User: The target is a DUF4241 domain-containing protein from an unclassified Mesorhizobium.

Target sequence: MSVCLNWAKGGYQRNRLIKEIDMGRLYLPTGRLVCCDPFSVGEAGPLDLELTPGHYVVRLVQAPMDIWGERVALAAVIFNEDEPDSATPAQRQNMPDKAGIHVESGLACFTDEDTRRLFANRLTAFQHEREDTSYYEAVLEKEFAASASPDGLQTGNRNMHFPVRGDQRNIAMFASGLGDGIYQAEWLMAGTSPCRLVVDFGVLK

Starting nanobody, numbered sequentially: QVQLVESGGALVQPGGSLRLSCAASGFTLSKASLRWYRQAPGKEREWVAGMSGFDGFPSYEDSVKGRFTISRDDARNTVYLQMNSLKPEDTAVYYCNVFKGVHYWGQGTQVTVSS

Here is the predicted structure of the unmutated complex.
Amino acid sequence: MSVCLNWAKGGYQRNRLIKEIDMGRLYLPTGRLVCCDPFSVGEAGPLDLELTPGHYVVRLVQAPMDIWGERVALAAVIFNEDEPDSATPAQRQNMPDKAGIHVESGLACFTDEDTRRLFANRLTAFQHEREDTSYYEAVLEKEFAASASPDGLQTGNRNMHFPVRGDQRNIAMFASGLGDGIYQAEWLMAGTSPCRLVVDFGVLK
Amino acid sequence: QVQLVESGGALVQPGGSLRLSCAASGFTLSKASLRWYRQAPGKEREWVAGMSGFDGFPSYEDSVKGRFTISRDDARNTVYLQMNSLKPEDTAVYYCNVFKGVHYWGQGTQVTVSS
């Protein structure tokens, strides 16, 4: 049983050290879900199952890691309350030879394919204008700091409306548990229908 | 002008240790995403280790986990790769990569593990 499926079936709920965080809802106007590093959105594309357009809950699972504190172990988009009976690897439609979610900034995100395109254009424009800094350092870090909890934990966890505040479109960003690397995402299936998408960041066994 | 200069590559025996350095000039490494890649003869360049810019969390390719350690010294504007328990398959040119708006690459430093 994969870590993602085990979590969804209640396998970790007795672990007092994990906690679940509700990040609010993700708007999928096209139903084409993207999971990627937010600084690689230009090279990303939608996953291989299409959802009904709508709003879906985003949930994180955190677990402690010694000197590194609370780390995001799982990130999920919840499509309904069905109990999954299996897990299937999630693959990118437009990149058949690439496996997994490539993280090179220590961050991952969920967004819709249309929102991905808008964000990719913003990053391209920024990179052309500013070679002395990163978009995270110049823009996102300040926004995350403005919304950080009093203890300052998880400054990279933010459900950001884009392109402007108040827009329904959004990008749910979060730390990638073990930092940079290649991580696997799975569709959790109730019969033939997906009920969740879950990314395993390698923190839980 | 922005420069990355790797140093510390050498010939070492199997089981030995080596520390690579990548000194940056022309910009500050703070908050930049830091990476080490390597390229063996006849192979494609592969990612070895990274340190995320936003929280400094290190990550490693499976074959080097437990043997290699990435670190940074912001006061010296330098990133390091400590390589322990070296094996012949670690033989490669090692490249420093930094992302800060664009990708910057060093020239590489040769590591050879041979008896």

Expert: All structures and binding changes here are computed predictions, not experimental observations.

User: What does F57L do to the nanobody?

Expert: Predicted binding is far weaker. F57, in CDR2, rests against the target's M65, W68, R71, L178 and G179, and the leucine mutant cannot be placed reliably. Leucine is hydrophobic too, but probably lacks the broad, flat face needed to cover this patch.

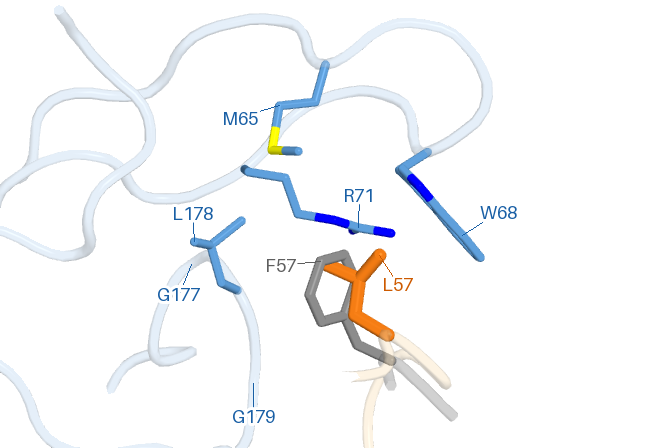
F57L beside target M65, W68, R71 and L178, with the old side chain gray, the new one orange and target residues blue. Here and below, any dashes link polar atoms that lie close in one sampled model; the text counts only contacts that most of the models share.

User: And R35L, in CDR1?

Expert: Predicted affinity falls sharply. R35 forms a salt bridge with the target's E104 and hydrogen-bonds to its backbone. A leucine side chain can do neither, which may be why no dependable complex emerges.

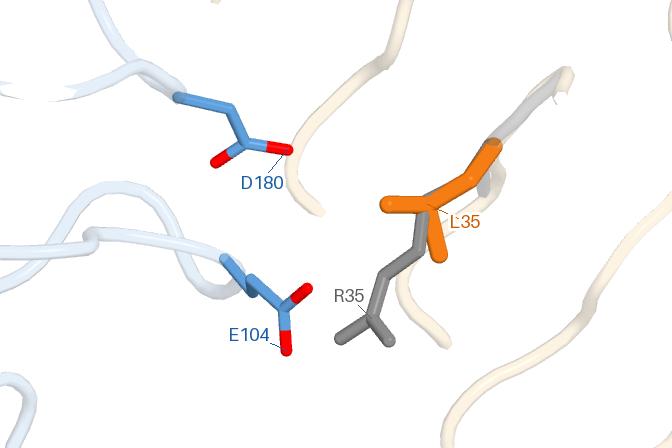
R35L overlaid on the earlier pose, with target E104 and D180.

User: What about S52L with G56N?

Expert: This mutant is much less likely to bind, by the model. In CDR2, S52 grazes the target's S105, G106 and D180, and G56 grazes W68. The mutant's placement is uncertain. Larger residues may crowd the loop, but neither edit can be blamed individually.

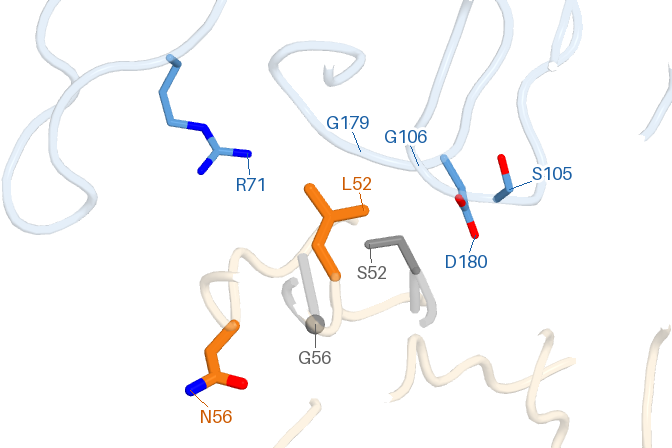
S52L and G56N near target R71, S105, G106 and D180.

User: How does F54D fare?

Expert: It is predicted to be severely damaging. F54, also in CDR2, nestles against the target's G106, L107, Y136 and A175. Aspartate would bring a charge into largely nonpolar surroundings, a plausible reason the model finds no convincing arrangement.

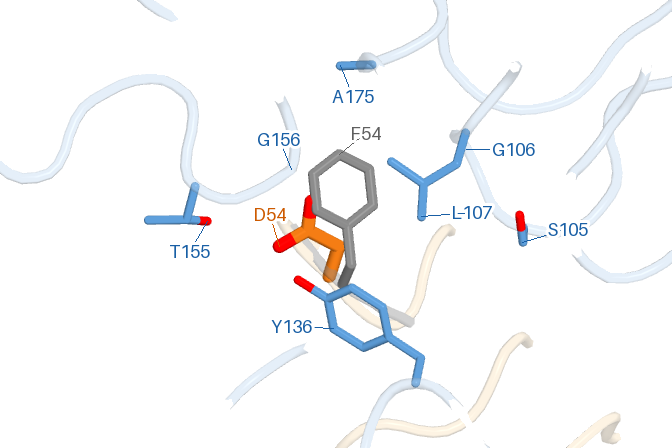
F54D overlaid on the earlier pose, with target G106, L107, Y136 and A175.

User: What happens with S33H?

Expert: Predicted affinity drops steeply. S33, in CDR1, only brushes the target's E104 and S105, and the histidine mutant has no reliable binding position. Such light contact may conceal a space too tight for a ring.

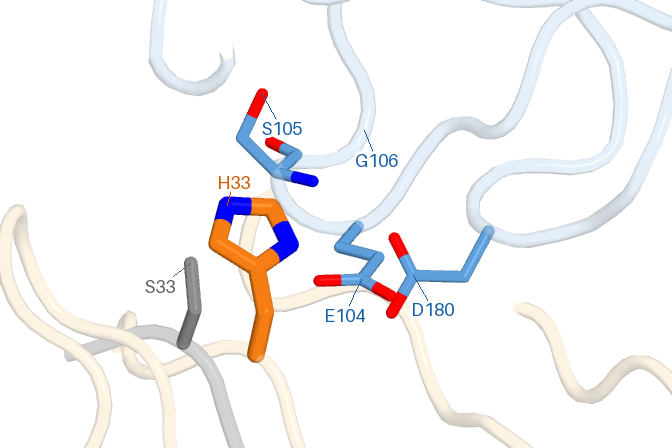
S33H beside target E104, S105 and D180.

User: And S33D together with S59A?

Expert: Predicted binding is again much weaker, with no trustworthy complex. Aspartate could be repelled by the target's nearby E104. CDR2's S59, which skims target L178, G179 and D180, also loses its hydroxyl, so the cause stays open.

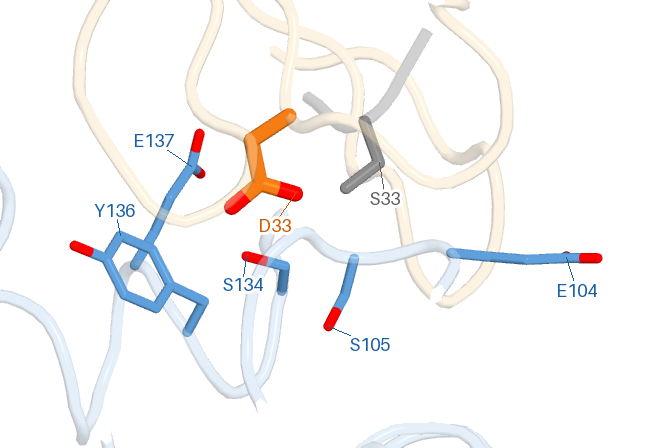
S33D near target E104, S105 and E137.

User: What do G50R and S59R do together?

Expert: They are predicted to be tolerated, with essentially no change. Both CDR2 positions originally make only faint contact with the target's D180. Both arginines hydrogen-bond to its backbone, and R50 also packs against it. The cost of immobilizing long side chains may offset these bonds. The starting nanobody remains the working design.

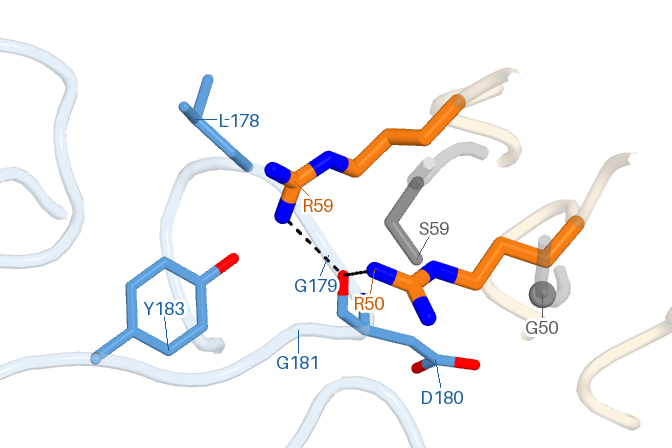
G50R and S59R with target L178, G179, D180 and Y183.

User: What about F57K?

Expert: The model makes this mutant far less likely to bind and cannot position it confidently. Lysine removes the ring lying against target M65, W68 and L178, and brings positive charge near target R71. Together with F57L, this suggests the aromatic shape matters.

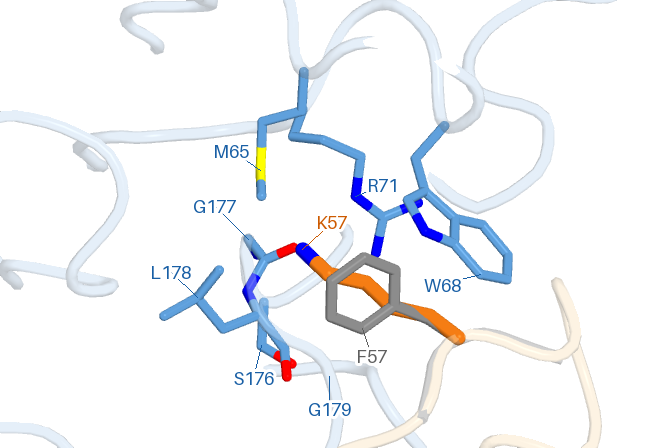
F57K overlaid on the earlier pose, with target M65, W68, R71 and L178.

User: How about G50F with F54L?

Expert: The pair is predicted to be very damaging, leaving no credible complex. It adds a bulky ring near the target's D180 and reshapes the contact with target L107 and Y136. Either could be responsible, although the arginine mutant shows that position 50 can hold a large residue.

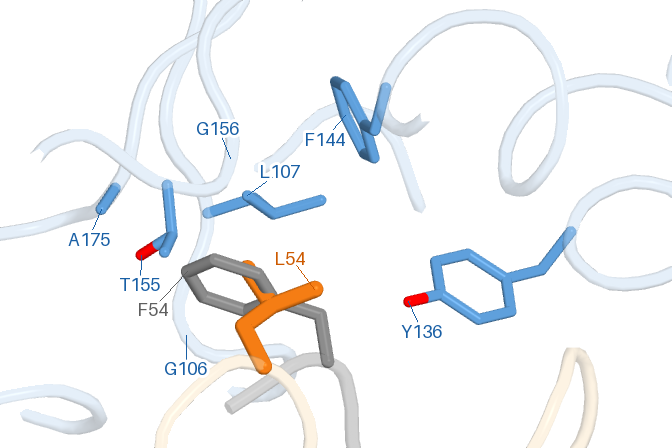
F54L among target G106, L107, Y136 and A175.

User: What is the effect of K31E?

Expert: Predicted affinity falls, though less drastically. K31, in CDR1, lies against the target's E137 and E141 and forms a salt bridge with E141. The mutant's placement is doubtful, but another glutamate would presumably be repelled by that acidic helix.

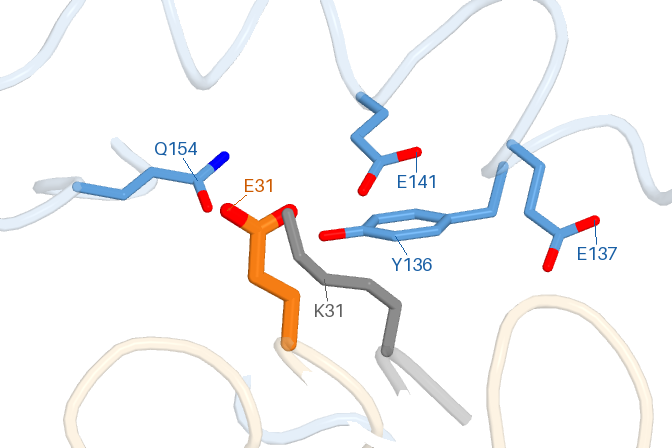
K31E beside target Y136, E137 and E141.

User: And P58I?

Expert: Predicted binding is stronger, and this mutant becomes the working design. Proline and isoleucine both pack against the target's W68, so the contact alone does not explain the gain. Isoleucine may fit the ring better or free the CDR2 backbone.

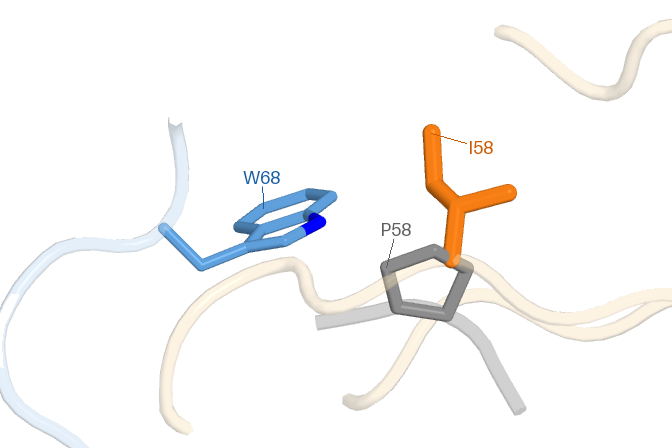
P58I next to target W68.

User: On that working design, what do G26D and F54L do?

Expert: Predicted affinity falls a long way, and no reliable complex forms. In the working design, F54 makes a backbone hydrogen bond with target S105 and touches a wider pocket that includes F144, T155 and G156. Leucine may fit it poorly, while D26 puts an acid in CDR1 near target D132. F54L has now appeared in two much weaker mutants, but never alone.

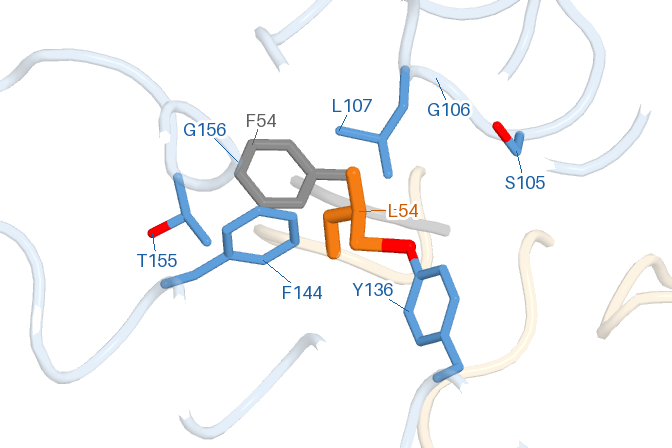
F54L with target S105, L107, Y136, F144 and T155.

User: What about K31Y with F54V?

Expert: This mutant is more likely to bind, by the model, and both edits join P58I in the working design. K31 had come to rest on the target's Y136. Y31 spans Y136, E137 and E141 and hydrogen-bonds to E141, so a positive charge appears unnecessary here.

V54 touches less of the target than F54 did, but keeps L107, Y136, T155 and the backbone bond to S105, and adds a backbone bond to T155. A compact hydrophobic residue can evidently serve, although the gain cannot be assigned to either edit alone.

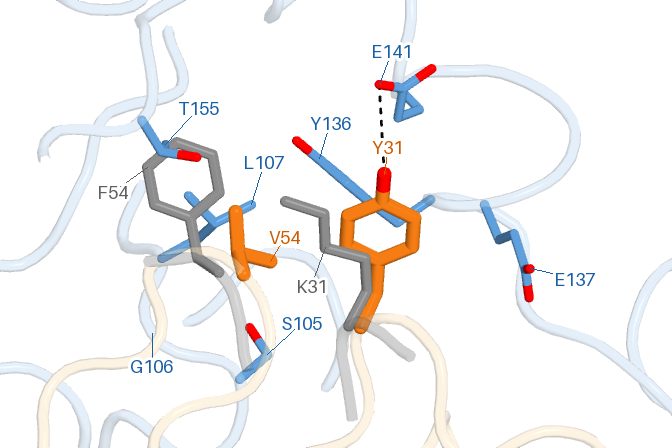
K31Y and F54V with target S105, L107, Y136, E141 and T155.

User: How does A32L do?

Expert: It is predicted to be advantageous and is carried into the working design. A32, in CDR1, has no consistent target contact, and L32 only grazes the target's S134. The larger changes lie elsewhere: the nanobody's T28 gains a backbone hydrogen bond with target D132 and a hydrogen bond to E137. In CDR3, K100 trades its salt bridge with target E137 for a hydrogen bond to Q127. Leucine may therefore help indirectly, by reshaping CDR1.

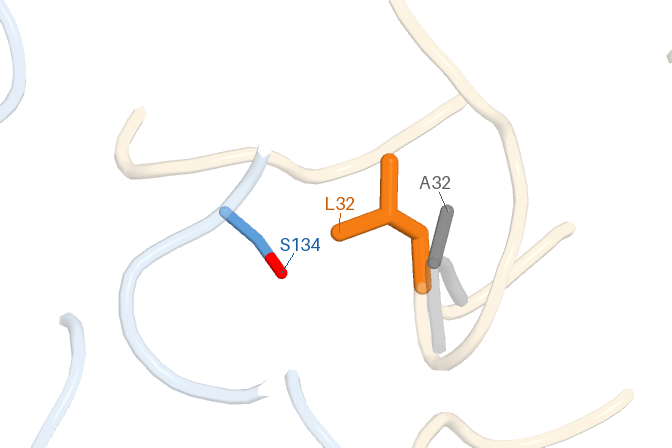
A32L near target S134.

User: And G26M with G101V?

Expert: Predicted binding is far weaker, and the nanobody shifts on the target. G26 lightly touches target E131 and D132, whereas M26 makes no lasting contact. In CDR3, position 101 goes from brushing target F39 to brushing G106. Hydrogen bonds vanish from the nanobody's T28, S52 and K100 to the target's E137, D180 and Q127, respectively. Either glycine may permit a loop shape that larger residues disturb.

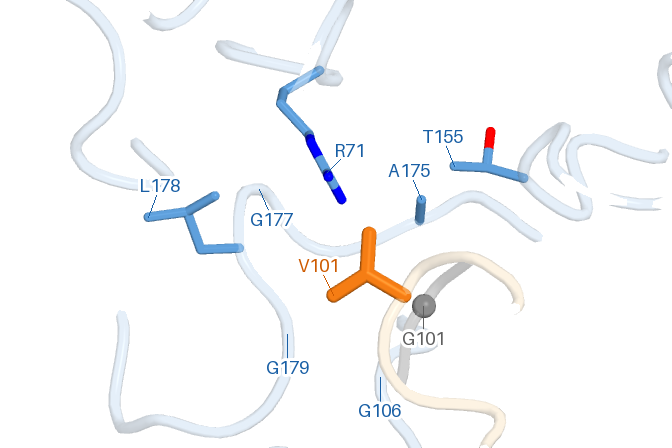
G101V with the old binder overlaid on the new pose, near target G106, T155 and L178.

User: Which design comes out best overall?

Expert: The working design with K31Y, A32L, F54V and P58I. Its predicted binding is far stronger than the starting nanobody's, and its interface is modelled with confidence.

Final sequence: QVQLVESGGALVQPGGSLRLSCAASGFTLSYLSLRWYRQAPGKEREWVAGMSGVDGFISYEDSVKGRFTISRDDARNTVYLQMNSLKPEDTAVYYCNVFKGVHYWGQGTQVTVSS

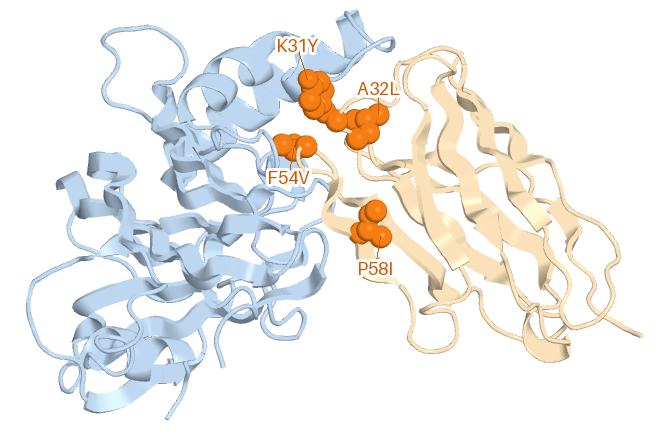
The final complex, with the target pale blue, the nanobody pale orange and the changed side chains as orange spheres.

User: What does this target want from a binder?

Expert: The predictions favor hydrophobic contacts in CDR2. An aromatic F57 covers target M65, W68 and L178, I58 adds to the W68 contact, and V54 sits against target L107 and Y136. Alongside them, the nanobody's D55 pairs with target R71.

The target's acidic surface favors hydrogen-bond donors. In the final design, R35 binds the backbone of target E104 and forms a salt bridge with D180, while the small S33 and S52 also hydrogen-bond in this region. Y31 lies along the target's Y136, E137 and E141, and T28 bonds to D132 and E137, apparently helped by L32. From CDR3, F99 packs against target F39, K100 bonds to Q127, and H103 bonds to E104.

The predictions argue against losing F57's ring or R35's charged group, placing acids at 31 or 54, and putting histidine at 33. Enlarging G26, S52, G56 or G101, or using leucine at 54, also looks risky, though that evidence comes only from paired edits.